We start with a nanobody of 117 residues, sitting mostly against the loops of a Hedgehog/Intein (Hint) domain-containing protein from Sulfitobacter sp. JL08.

Here is the target: MDAGTRIEIAKGWRSAGQLCAGDLVHTLDGGLVPVLTARSRQMPRYACDLWFIPQGALNNCDAVRITSAQSLLISHSMCYALFGTPDVLVQARAMAGFRGITSGAGLAATHLVELAFEQEEVIFAQSGTLLHCPAASGKSDGFFRTLSYGEARALLTLMSGNHYAPDLAA

And here is the starting nanobody: QVQLQESGGGLVEAGGSLRLSCLGSGLISSLIPMGWFRQAPGKEREFVASIFLNDGITNYADSVKGRFTISRDNAKNTVYLQMSSLKPEDTAVYYCAGRVLYRGRVWGQGTQVTVSS

The predicted pose of the binder on its target:
């Protein structure tokens, strides 16, 4: 994620670039959980494509800037019937055109941060956008359902206002 | 609260088989997947297998694919791990775990599996 991304902590918000190992972060499932690793890197201008989530697209009060591989947690009333779980992981690369989400070459904001925990966690970014963070081991615990690109596009099409959407997560 | 109770661990010879069971009790309607993890002495806990309770979709670690089978009996609130072609490297404490929506992970106490050569 972009280092300027504001992450919910115990008493307010902190930029991802200011988080260190041992810092407590609000997680969807685990309450306050310490960051195990925080890795940052500087990317040259035009070195990577960024996905831009405009304000309000995923319950965010400000735009979110993430990489194509960043997974987000999506809840929808149809996820249970379609995928056997109330929430799913969708990679940013699958979200192009959904609610104004776009991708482009990084013109600025080249400082990227990756947060990892003892186990996979979901954190709150720019208020209500739900970002998936891996376990520091790099192993999945198999407790999140990750959609294929095709499955993600189908879900996002359902969510695009062709249907009544009573319960949308970030 | 959700509680998990493992059973079926023990000593077995290499090439043998063992079946682990995990019984869920309490607010089990909030369990989405259940799974098995293991921890060998001096090693980190590692994922073994998981199953989504509503549709039965399974996931396996590469080290156990083709040898272990996870299954469920929702009427009994039980998840099973059938272990076959056991190797000394499978020796570990095996933990049952589940994801409880918005409450985190729930863990059992663990059951010892020892594979002798």

Every structure and binding effect we discuss is a computed, presumably reasonable guess, and nothing is measured.

At the centre of the interface is the target's Phe143, surrounded by the binder's Pro33, Phe37, Ser50, Phe52, Ala97, Arg99 and Arg105. Around it, charges pair up: those binder arginines meet target Asp29, Asp87 and Asp141, and binder Asp55 meets target Arg145. Each round mutates the best binder so far, which we call the incumbent.

## Round 1: Pro33→Ala

Pro33, in the binding loop CDR1, rests against target Phe143. Against the starting design, the alanine variant wins on predicted affinity and becomes the incumbent.

Alanine still touches that ring, while binder Ile32 leaves target Thr85. Perhaps a smaller, less constrained residue fits more comfortably here.

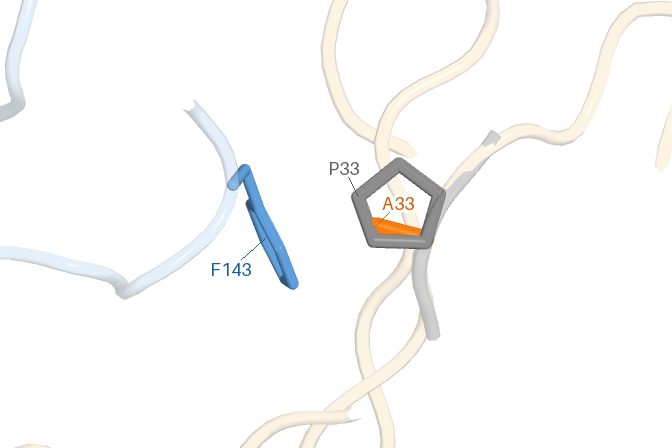
Pro33→Ala beside target Phe143, with the old side chain gray, the new one orange and target residues blue. Dashes in these pictures mark polar contacts in a single prediction; the text follows the consensus of the predictions, so the two can differ.

## Round 2: Ile57→Tyr

Ile57, in CDR2, only grazes target Arg145. Following the mutation, the nanobody is predicted to bind more strongly, so we keep it.

Tyrosine lies against Arg145, and binder Phe52 reaches target Thr85. These contacts may help, although the gain could equally come from removing the branched isoleucine.

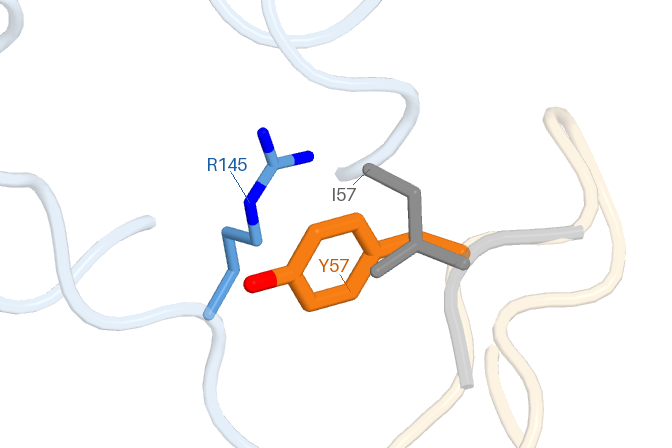
Ile57→Tyr beside target Arg145.

## Round 3: Ile32→Asn/Ala33→Ile

In CDR1, Ile32 touches target Pro86 and Ala33 touches target Phe143. The prediction marks this pair as probably a worse binder, and the incumbent stays.

Asparagine trades Pro86 for a hydrogen bond to target Thr85. Isoleucine still meets Phe143, but binder Phe52 loses that ring, and binder Phe37 loses target Asp141. Crowding is plausible, though we cannot separate the two mutations.

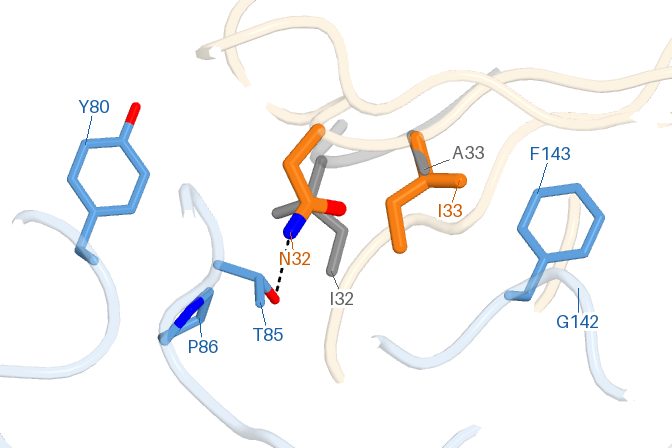
Ile32→Asn/Ala33→Ile with target Thr85, Pro86 and Phe143.

## Round 4: Asp55→Thr

Asp55, in CDR2, touches target Gly84 and forms a salt bridge with target Arg145. The threonine variant is expected to associate less readily than the incumbent, so we drop it.

Threonine keeps the Gly84 contact but has no charge to offer Arg145, which probably explains the loss.

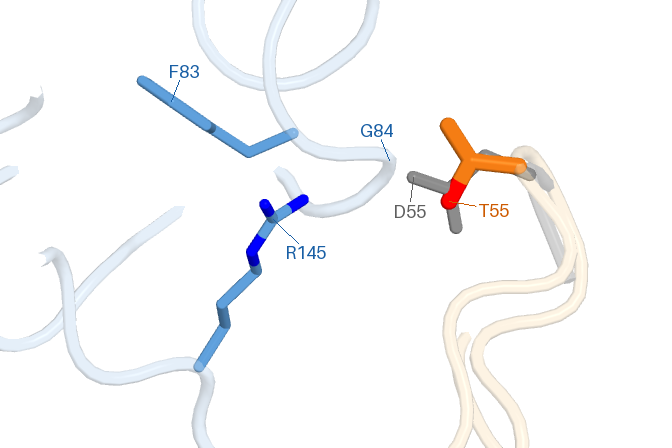
Asp55→Thr with target Phe83, Gly84 and Arg145.

## Round 5: Ile32→Met

We return to CDR1, where Ile32 leans on target Pro86. What methionine does to modelled binding is reduce it, and isoleucine stays.

Methionine also reaches Pro86. Binder Asn54 gains a hydrogen bond to the target's Gly84 backbone, while binder Phe52 loses target Thr85. That mixed exchange gives no clear explanation.

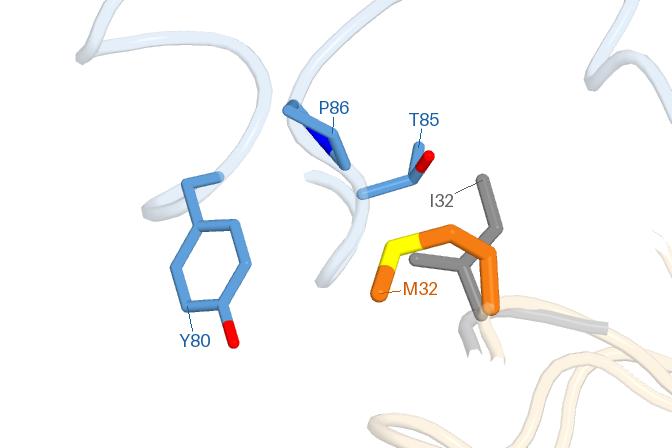
Ile32→Met with target Tyr80, Thr85 and Pro86.

## Round 6: Phe52→Leu

Phe52, in CDR2, spans target Thr85, Phe143, Phe144 and Arg145. Set against the incumbent, the leucine variant has inferior predicted binding and is discarded.

Leucine retains Thr85 and Arg145 but misses both target phenylalanines. It seems to take a broad, flat ring to cover this patch.

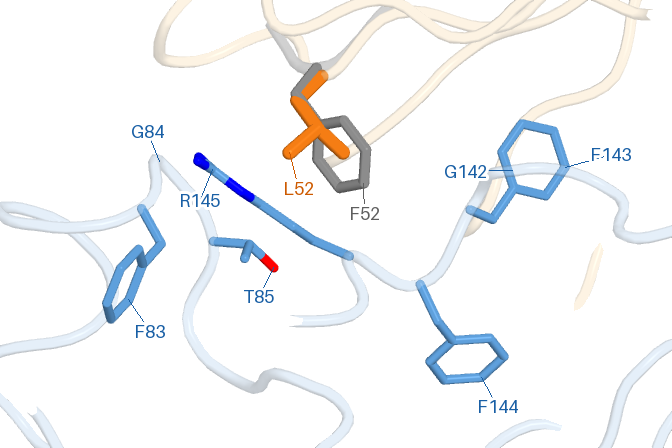
Phe52→Leu with target Thr85, Phe143, Phe144 and Arg145.

## Round 7: Phe52→Tyr

Now that same ring, lying against target Phe143 and Phe144, receives a hydroxyl. Against the incumbent, this variant loses heavily on predicted affinity, so phenylalanine remains.

Tyrosine hydrogen-bonds to the backbone of target Phe144 and Arg145, but no longer nestles against either phenylalanine, and binder Ser50 loses target Phe143. Satisfying the hydroxyl may pull the ring out of its hydrophobic seat.

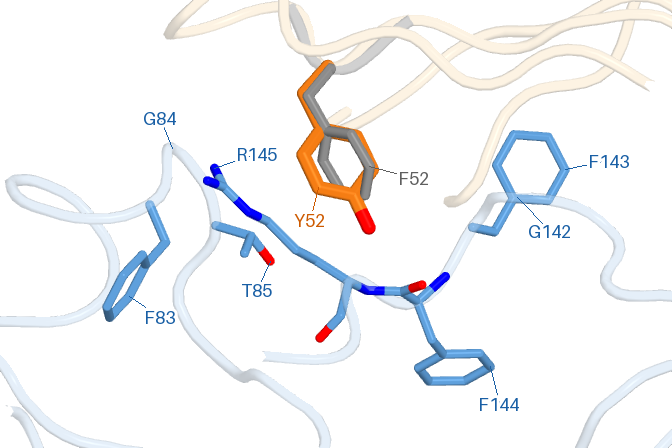
Phe52→Tyr with target Thr85, Phe143, Phe144 and Arg145.

## Round 8: Arg105→Ser

Over in CDR3, Arg105 currently pairs with target Asp29 and Asp141 and touches target Gln119 and Phe143. With serine there, the nanobody is expected to bind more weakly, and we keep arginine.

Serine offers only a hydrogen bond to Gln119. It probably lacks both the charge for this acidic patch and the length to reach Phe143.

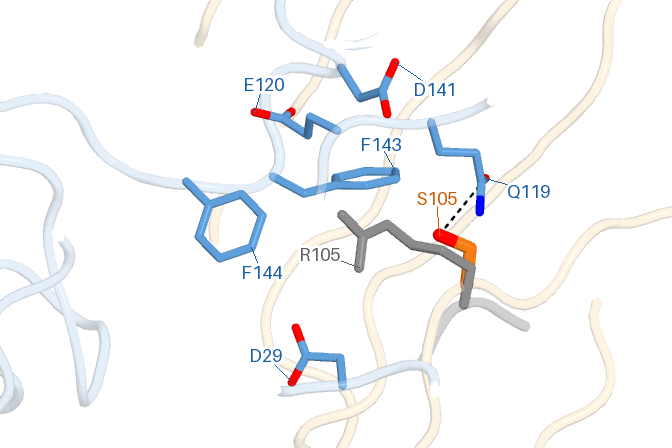
Arg105→Ser with target Asp29, Gln119, Asp141 and Phe143.

## Round 9: Ala97→Leu

Ala97, at the base of CDR3, touches target Phe143. The computed verdict on leucine is probably a worse binder, so alanine stays.

Leucine keeps that contact and binder Phe47 joins it, but binder Tyr102 lets go of target Leu28 and Asp29, among other shifts. Extra bulk at the centre may lever the edge away.

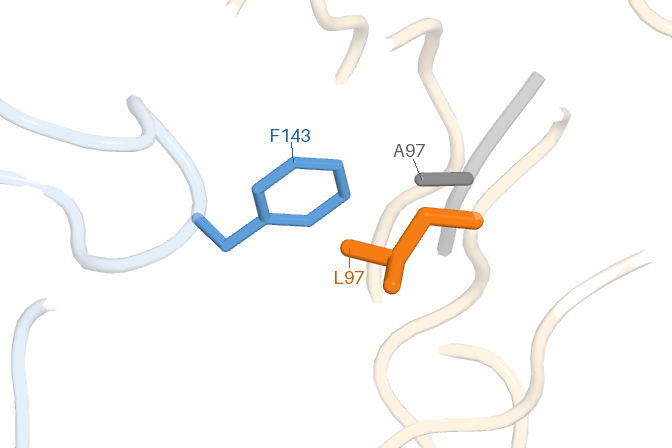
Ala97→Leu beside target Phe143.

## Round 10: Ser50→Leu

Ser50, in CDR2, touches target Gly142 and Phe143 and hydrogen-bonds to the Gly142 backbone. The leucine variant is predicted to associate less readily, and the incumbent stands.

Leucine touches the same residues without the hydrogen bond, and binder Phe52 loses target Phe143 and Phe144. Both the missing hydroxyl and the added size may matter.

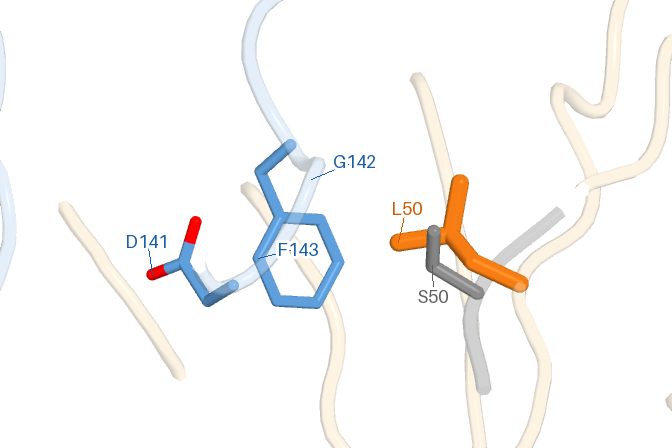
Ser50→Leu with target Asp141, Gly142 and Phe143.

## Round 11: Ser30→Gly/Gly104→Pro

Ser30, in CDR1, has no lasting contact with the target, while Gly104, in CDR3, shares a backbone hydrogen bond with target Asp29. What this pair does to modelled binding is improve it, and both mutations carry forward.

Glycine stays out of contact, and proline, which has no backbone hydrogen to donate, merely brushes target Asp29 and Gly30. The contacts do not explain the gain. Proline might stiffen CDR3, but either mutation could be responsible.

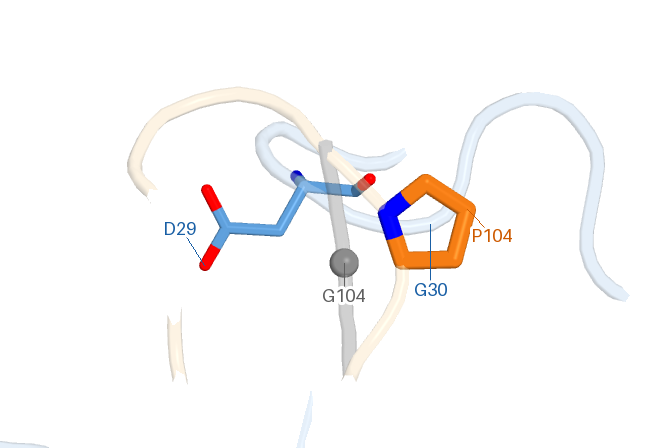
Gly104→Pro with target Asp29 and Gly30.

## Round 12: Tyr57→Gly

This mutation removes the CDR2 ring lying against target Arg145. Set against the incumbent, its predicted binding is about the same, and tyrosine stays.

Glycine hardly reaches Arg145, while binder Pro104 and Arg105 gain contacts elsewhere. Those may compensate, or the earlier gain here may have owed more to losing isoleucine than to adding a ring.

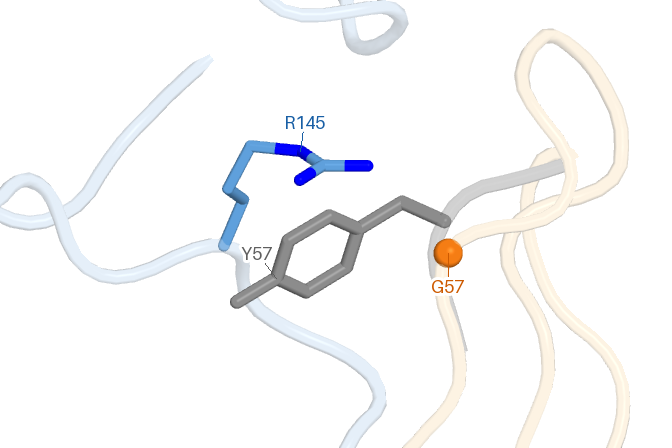
Tyr57→Gly beside target Arg145.

## Round 13: Arg99→Lys

Arg99, in CDR3, bridges target Asp29 and Asp87, lies against target Phe143 and Phe144, and hydrogen-bonds to the Phe143 backbone. Against the incumbent, lysine loses on predicted affinity and is set aside.

It keeps only the Asp29 salt bridge and its touch on Phe143, and binder Arg103 and Arg105 lose their bonds to Asp29. Charge alone seems insufficient, since arginine's broad, forked tip can hold several partners at once.

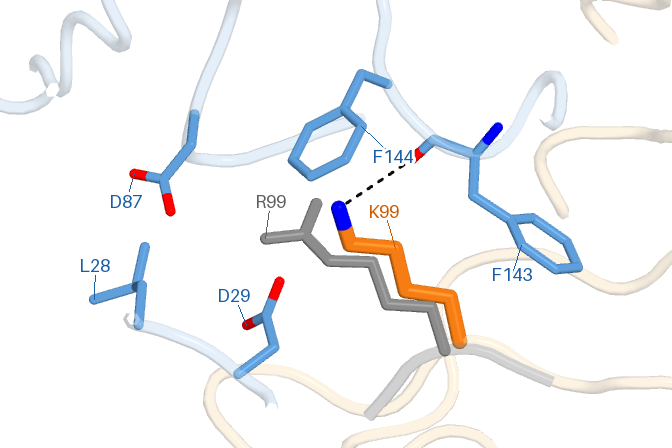
Arg99→Lys with target Asp29, Asp87, Phe143 and Phe144.

## Round 14: Phe52→Tyr

This mutation returns on the newer incumbent, where Phe52 still spans target Thr85, Phe143, Phe144 and Arg145. Following it, the nanobody is predicted to bind far more weakly, so we retain phenylalanine.

Tyrosine hydrogen-bonds to the target backbone from Phe143 to Arg145, again giving up the packing against both phenylalanines. The added bonds apparently cannot repay that loss.

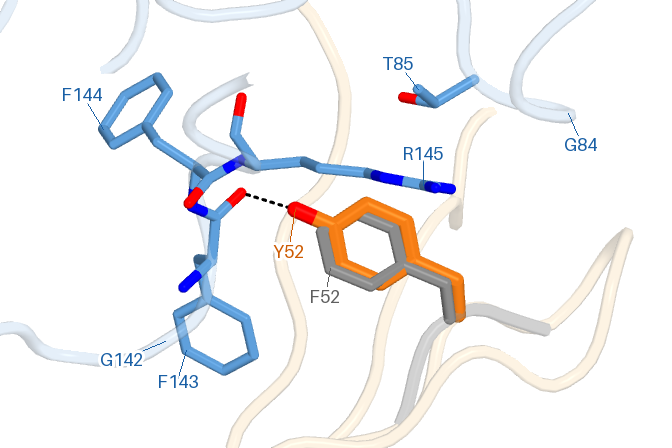
Phe52→Tyr with target Gly142, Phe143, Phe144 and Arg145.

## Round 15: Tyr102→Met

Tyr102, in CDR3, rests on target Leu28, and its backbone hydrogen-bonds to target Asp29. The prediction marks methionine as probably a neutral change, and the incumbent stays.

Both contacts survive, although binder Asn54 loses its packing against target Tyr80. A long hydrophobic side chain seems to serve as well as the ring.

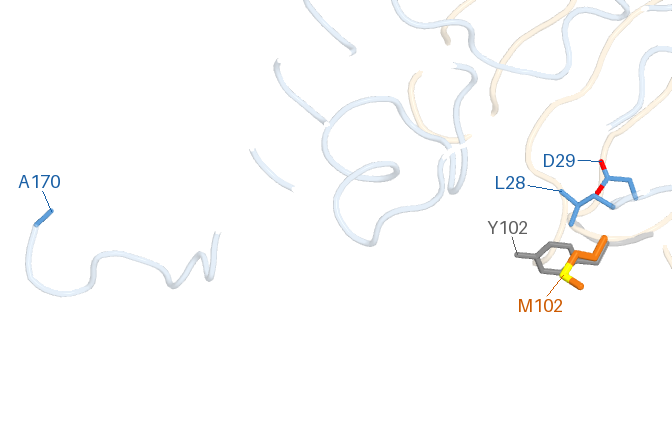
Tyr102→Met with target Leu28, Asp29 and Ala170.

## What this target wants

Our best design carries Ser30→Gly/Pro33→Ala/Ile57→Tyr/Gly104→Pro. It is predicted to bind far better than the start, with a confidently modelled interface.

Here is its sequence: QVQLQESGGGLVEAGGSLRLSCLGSGLISGLIAMGWFRQAPGKEREFVASIFLNDGYTNYADSVKGRFTISRDNAKNTVYLQMSSLKPEDTAVYYCAGRVLYRPRVWGQGTQVTVSS

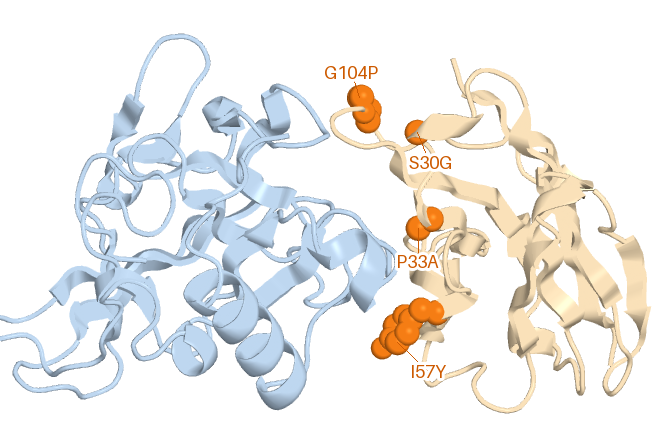
The final complex, with the target pale blue, the binder pale orange and side chains that differ from the start as orange spheres.

The predictions favor a snug pocket around target Phe143. On the binder, that means small residues at 33 and 97, a small hydrogen-bonding serine at 50 and phenylalanine at 52, with isoleucine at 32 against target Pro86. They also favor matched charges: binder Arg99 and Arg105 facing the target's aspartates, and binder Asp55 facing target Arg145.

Binder positions 57 and 102 look more tolerant, and glycine at 30 with proline at 104 is supported only as a pair. The predictions argue against crowding the pocket, removing those charges or substituting lysine at 99, and most strongly against adding a hydroxyl to the binder's Phe52.